Side chains at a nanobody interface with an MmcQ/YjbR protein

A tryptophan sits beside a glycine in a loop of the target, an MmcQ/YjbR family DNA-binding protein. That loop and the neighbouring helices and strands form the site facing this nanobody.

Target sequence: MADDVDAIFQRLKRLTAEAGLPDVEESTSYGNPALKVGGKSFVAVKNAETIVISISLDDKEHLLEMAPDVYFQTDHYVGWPHLPVRAAVIGDEELRLRLIGAWLFRAPKKLAAGFKDQARS

Starting nanobody sequence: ELQLVESGGGLVQAGGSLTVSCAASGFTLSSYSLGWSRQAPGKERELVAAIITSGRTYYADTVKGRFTISRDNAKNTLYLQMNSLKPEDTAMYYCAKRVISEIEPKIYWGQGTQVTVSG

Predicted starting complex, target first:
């Protein structure tokens, strides 16, 4: 595998497209491949093993407690709404849900409201 | 120019207490996530405590219940109160301004203050 980072990024692009997330832009965040909405990164590929998603501090703490084999934290993420994810462990269905949540966390309020209205709940 | 200047380190007996301080200039402390990290000889630097803009605090498991991070916004100063000190708490303690652009952290460090715990 010549570039696991690129393979992970293609996986992220596919899942965001399958989820129908509007206004997703490809970008970089400090040299890491990232997806943005409204000019804000909601997910990035940190390295060949790690995806970092945007998430509320409360949801992050719950996931770290409930699924430490999937989610983890290093010191520099403590207290920030960013959560490292083990790319090889998380399945596509769970990752898609996390990508939707991350997009909603960062999206402009009007855009997020429009997306939620289209999804029945 | 941004500066973080730690002080208050020294030699203390095991079981004792010590407060270290970090005076900030060139920026407003309350606008940023702040932290204390420590590095013992031959070990990696580790986060000890953090306080974010809302005032919510975080602690490493090894110091939880013994250390308290706080800030005085009027004095632009960050504190770490250390109680029930153990020899393994011996380290250089660094004040940090913690800035992260969504995914990638950027941490500005002070020069550090030495804390030595002995019997």
């Amino acid at each position: 595998m010549a570039d696991d980072v690129d393979a992970i990024f293609q996986r992220l692009k596919r899942l965001t497209a399958e989820a129908g997330l509007p206004d997703v832009e490809e970008s970089t965040s400090y040299g890491n491949p990232a997806l943005k909405v409204g000019g804000k990164s909601f997910v990035a590929v940190k390295n060949a093993e790690t995806i970092v998603i945007s998430i509320s501090l409360d949801d992050k703490e719950h996931l770290l407690e409930m699924a430490p084999d999937v989610y983890f934290q290093t010191d520099h993420y403590v207290g920030w709404p960013h959560l490292p994810v083990r790319a090889a462990v998380i399945g596509d269905e769970e990752l898609r849900l996390r990508l939707i949540g991350a997009w909603l966390f960062r999206a402009p309020k009007k855009l997020a409201a429009g997306f939620k209205d289209q999804a029945r709940s | 120019e941004l500066q973080l200047v730690e002080s208050g380190g020294g030699l203390v007996q095991a079981g004792g207490s010590l407060t270290v301080s970090c005076a900030a200039s060139g920026f407003t402390l309350s606008s940023y996530s702040l932290g204390w990290s420590r590095q013992a000889p031959g070990k990696e630097r580790e986060l000890v405590a953090a306080i974010i803009t809302s005032g919510r605090t975080y602690y490493a498991d090894t110091v939880k219940g013994r250390f308290t991070i706080s800030r005085d916004n009027a004095k632009n100063t960050l504190y770490l109160q250390m109680n029930s000190l153990k020899p393994e708490d011996t380290a250089m303690y660094y004040c940090a301004k913690r800035v992260i652009s969504e995914i990638e952290p950027k941490i500005y460090w002070g020069q550090g203050t030495q804390v030595t715990v002995s019997g």

Every structure and every effect on binding described here comes from computation, not experiment. Each mutant alters the running best, which is initially the starting nanobody, and all substitutions are in the binder.

1. R98, in CDR3, hydrogen-bonds to the backbone of target D75 and V78 and rests against the loop tryptophan, W80. What does R98L do to the interaction? It is predicted to loosen it greatly, and no reliable pose emerges. The likely reason is that leucine's side chain cannot donate hydrogen bonds.

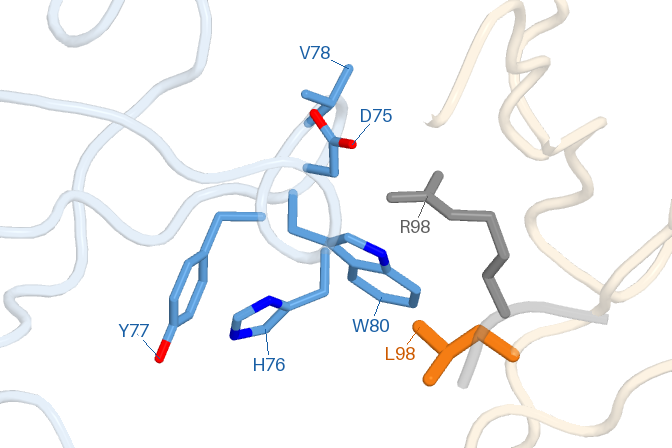
R98L overlaid on the earlier pose, with the old side chain gray, the new one orange, and target D75, V78 and W80 blue. In every panel, a dashed line is a polar contact in that particular model; a bond that most other predictions lack is treated as absent in the text.

2. I52, in CDR2, lies against target G79. Should I52V be considered a downgrade from the running best? Yes, a predicted downgrade, with the binder's placement uncertain. Glycine has no side chain to meet a partner halfway, so the shorter valine may fail to reach it.

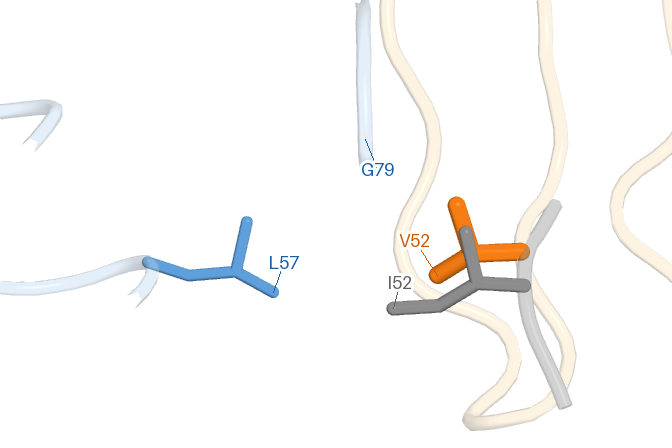
I52V beside target L57 and G79.

3. R56, also in CDR2, forms salt bridges with D58 and E61 on a target helix. Does R56K make the association less stable? Yes, the modelled association is less stable, and its geometry is unresolved. Lysine keeps the charge, which suggests that arginine's reach and broad, forked tip matter for engaging both carboxylates.

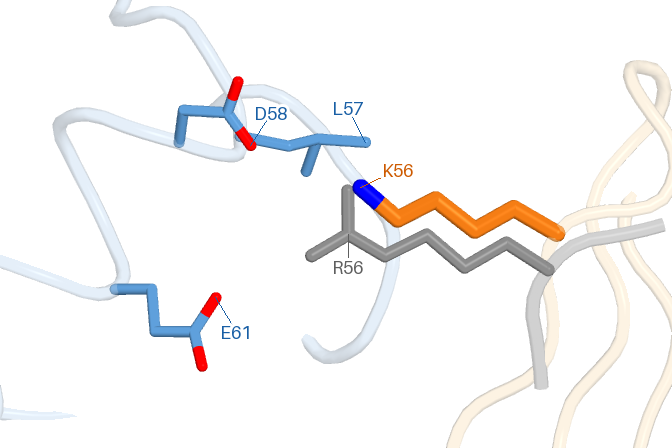
R56K near target L57, D58 and E61.

4. R56L puts a neutral side chain in place of the same salt-bridging arginine. Is it predicted to improve on the running best? No, it is a large step backward, without a dependable pose. Leucine offers the acidic patch no counter-charge, which plausibly explains why it costs more than lysine.

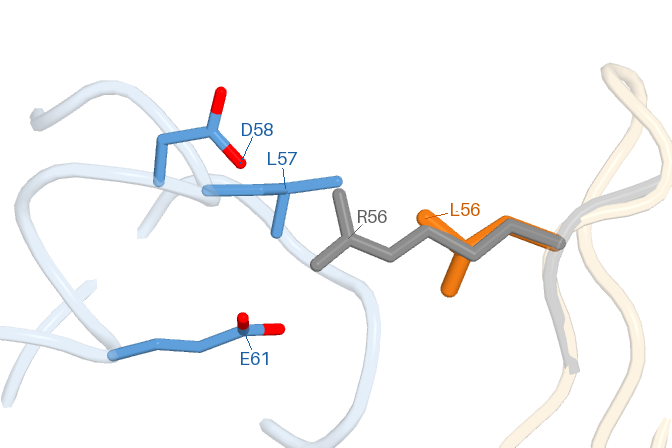
R56L overlaid on the earlier pose, near target D58 and E61.

5. S33, in CDR1, touches target W80, while P105, in CDR3, meets target H76. What does S33I/P105T do to the interaction? It loosens the predicted interaction sharply, leaving no trustworthy structure. Branched isoleucine may crowd the target loop, or losing proline may relax CDR3, but the effects cannot be separated.

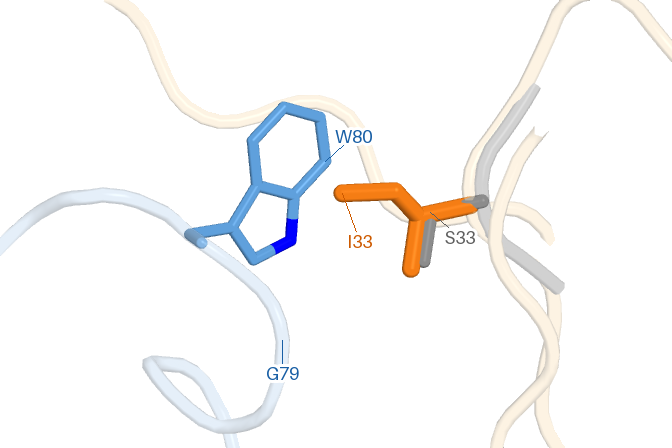
S33I overlaid on the earlier pose, beside target G79 and W80.

6. In CDR3, E102 hydrogen-bonds to target S41 and, through its own backbone, to target H82. Nearby E104 touches target Y30 and forms a salt bridge with target K46. Is E102L/E104W a downgrade? Yes, it is computed to be one, and its contacts are uncertain. Losing the polar group at 102 could be responsible, though this pair alone cannot assign blame.

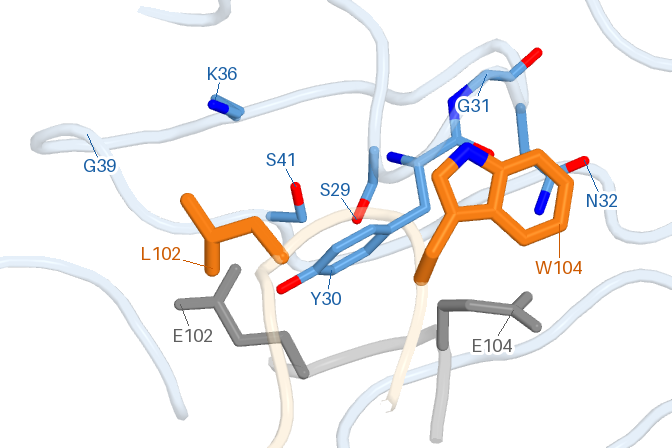
E102L/E104W overlaid on the earlier pose, among target S29, Y30, N32 and S41.

7. R98Y exchanges the arginine that bonds to the backbone of target D75 and V78 for an aromatic residue. Does the association become less stable? Yes, much less stable in the prediction, with no clear pose. A ring bearing a hydroxyl apparently cannot reproduce arginine's spread of hydrogen-bond donors.

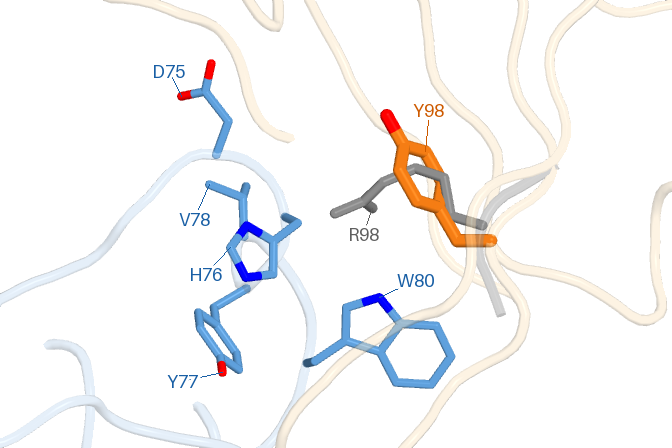
R98Y overlaid on the earlier pose, near target D75, V78 and W80.

8. S33Q/E102D lengthens the residue touching target W80 and shortens the acid bonded to target S41. Is it predicted to be an improvement? Yes, a large one, and both substitutions are carried forward. Q33 lies against target G79 and W80 and hydrogen-bonds to the glycine's backbone. D102 bonds to target S29 and to both the side chain and backbone of target S41, although the bond to target H82 is lost. Binder I107 also picks up target H76. Better-matched side-chain lengths probably help, but neither substitution can be credited alone.

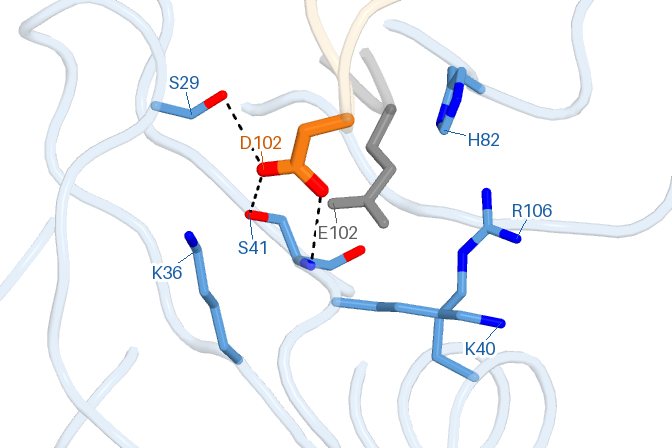
E102D among target S29, K36, S41 and H82.

9. Y58, in CDR2, covers target V78 and G79, and D102 now holds target S29 and S41. What does Y58T/D102Y do to the interaction? It is expected to loosen it severely, and the binder cannot be placed reliably. Threonine may cover too little of the loop, tyrosine may be too bulky for the serine site, or both.

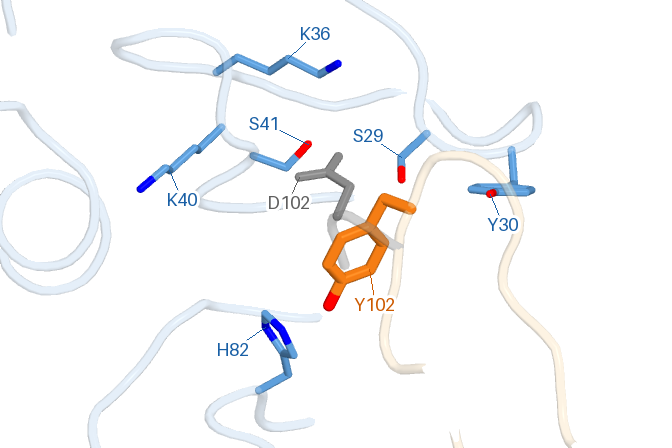
D102Y overlaid on the earlier pose, near target S29, S41 and H82.

10. I52F enlarges the side chain resting on target G79. Should it count as a downgrade? Yes, predicted binding is weaker. F52 touches target V78 as well as G79, but binder Q33 loses its hydrogen bond and binder R56 its salt bridges. The ring seems to gain contact by displacing useful neighbours.

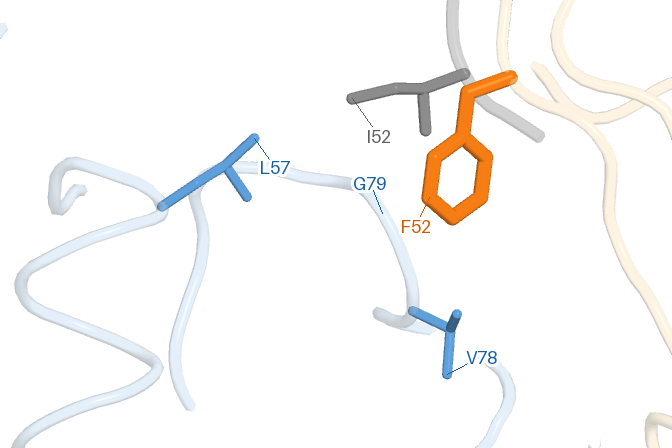
I52F beside target L57, V78 and G79.

11. I100, in CDR3, nestles against target W80 and H82. Does I100S destabilize the association? Yes, computed stability falls. S100 still touches the tryptophan and hydrogen-bonds to the histidine. Binder I103 and P105 gain contacts, while binder I107 loses target H76. The additions probably fail to repay the loss of hydrophobic bulk against the rings.

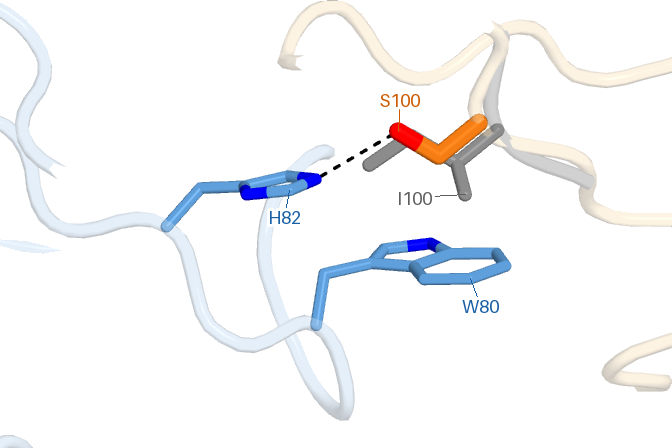
I100S beside target W80 and H82.

12. E104W, now on its own, replaces the glutamate that touches target Y30 and pairs with target K46. Is it predicted to improve on the running best? Yes, and it becomes the new running best. W104 spreads across target S29, Y30, N32, A44 and K46 and hydrogen-bonds to S29, while the backbone of binder I103 gains a bond to target Y77. Broad packing appears to outweigh the salt bridge. This also points to E102L as the likely liability in mutant 6, although the background differs.

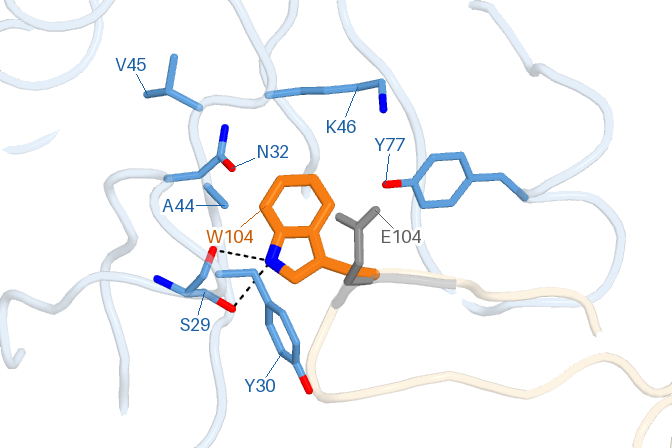
E104W among target S29, Y30, N32, A44 and K46.

13. In the running best, S101 of CDR3 touches target Y30 and hydrogen-bonds to it. What does S101N do to the interaction? It tightens the modelled interaction and is kept. N101 has no persistent contact with the target, but the backbone of binder D102 regains its bond to target H82. An effect on CDR3's shape is possible, since the asparagine's own contacts do not explain the gain.

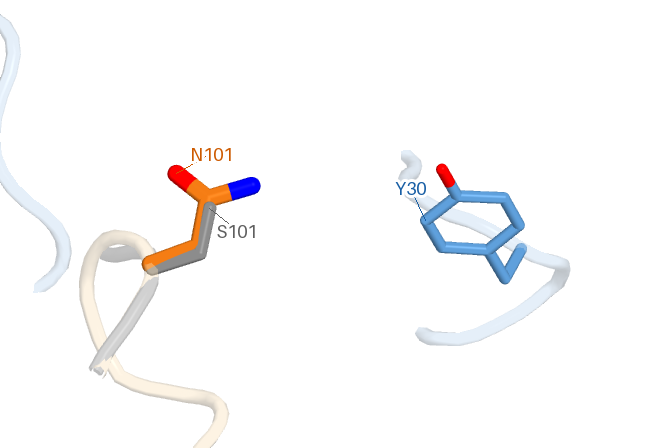
S101N near target Y30.

14. Binder Q33 lies along target G79 and W80, bonded to the glycine's backbone. Is Q33R a downgrade? Yes, according to the prediction. R33 keeps that bond and the tryptophan contact but no longer packs against the glycine. Binder R98 gains a bond to the backbone of target H76, while binder D102 loses its bond to target H82. The longer, charged side chain may disturb the surrounding fit.

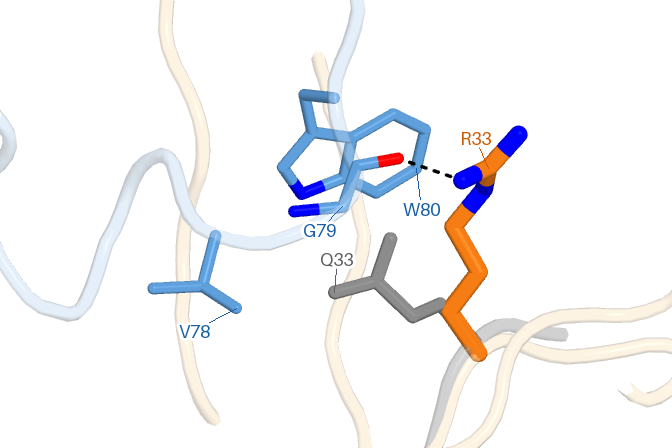
Q33R beside target V78, G79 and W80.

15. Y58F removes the hydroxyl from the ring covering target V78 and G79. Does it make the association less stable? No, predicted stability is about the same, and the running best keeps tyrosine. F58 touches the same residues, suggesting that the ring does the work.

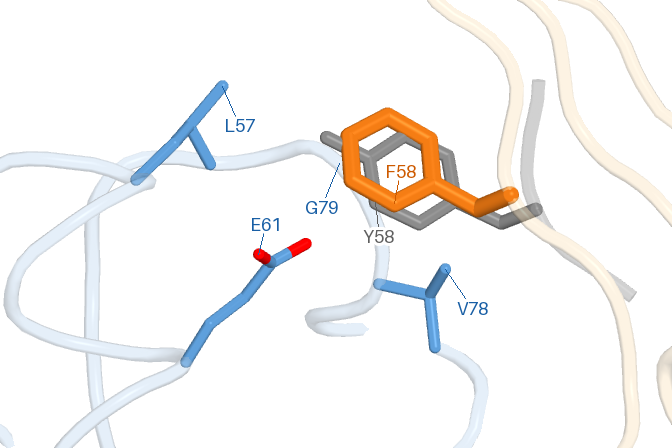
Y58F near target L57, E61, V78 and G79.

16. A50, in CDR2, only grazes target V78, whereas binder R98 bonds to the backbone of target D75 and V78. Is A50W/R98I predicted to be an improvement? No, it is a major step backward, with no credible pose. Losing the arginine could suffice, given the other mutants at 98, so the tryptophan's effect remains unknown.

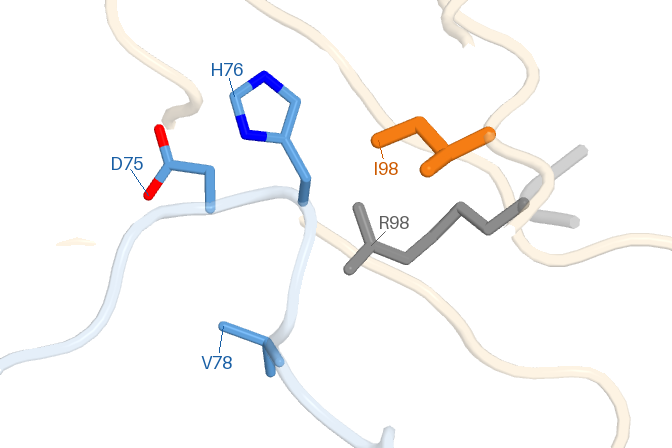
R98I near target D75, H76 and V78.

The best design overall is mutant 13, which carries S33Q/S101N/E102D/E104W and is predicted to bind far better than the start.

Its sequence: ELQLVESGGGLVQAGGSLTVSCAASGFTLSSYQLGWSRQAPGKERELVAAIITSGRTYYADTVKGRFTISRDNAKNTLYLQMNSLKPEDTAMYYCAKRVINDIWPKIYWGQGTQVTVSG

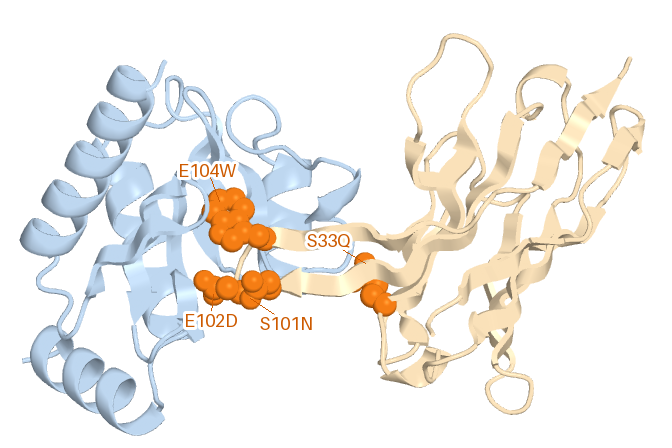
The whole final complex, with the target pale blue, the binder pale orange and the side chains of S33Q/S101N/E102D/E104W as orange spheres.

Against this target, the predictions favor arginine at binder positions 98 and 56, the first donating hydrogen bonds to the backbone of target D75 and V78, the second pairing with target D58 and E61. Around target V78, G79 and W80, they favor well-sized nonpolar surfaces: isoleucine at binder 52 and 100, and an aromatic ring at 58, with the hydroxyl optional.

Glutamine at binder 33 and aspartate at 102 are favored as a pair, bonding to target G79 and S41 respectively. Tryptophan suits binder 104, where the final model has it against target N32, A44 and K46, and asparagine at 101 seems to help indirectly. Binder L47, I103, P105 and I107 also line the interface, but none is varied alone.

The predictions argue against replacing either arginine, shrinking or enlarging binder I52, and placing serine at 100 or arginine at 33. Leucine and tyrosine at 102 also look unfavorable, though that evidence comes only from paired substitutions.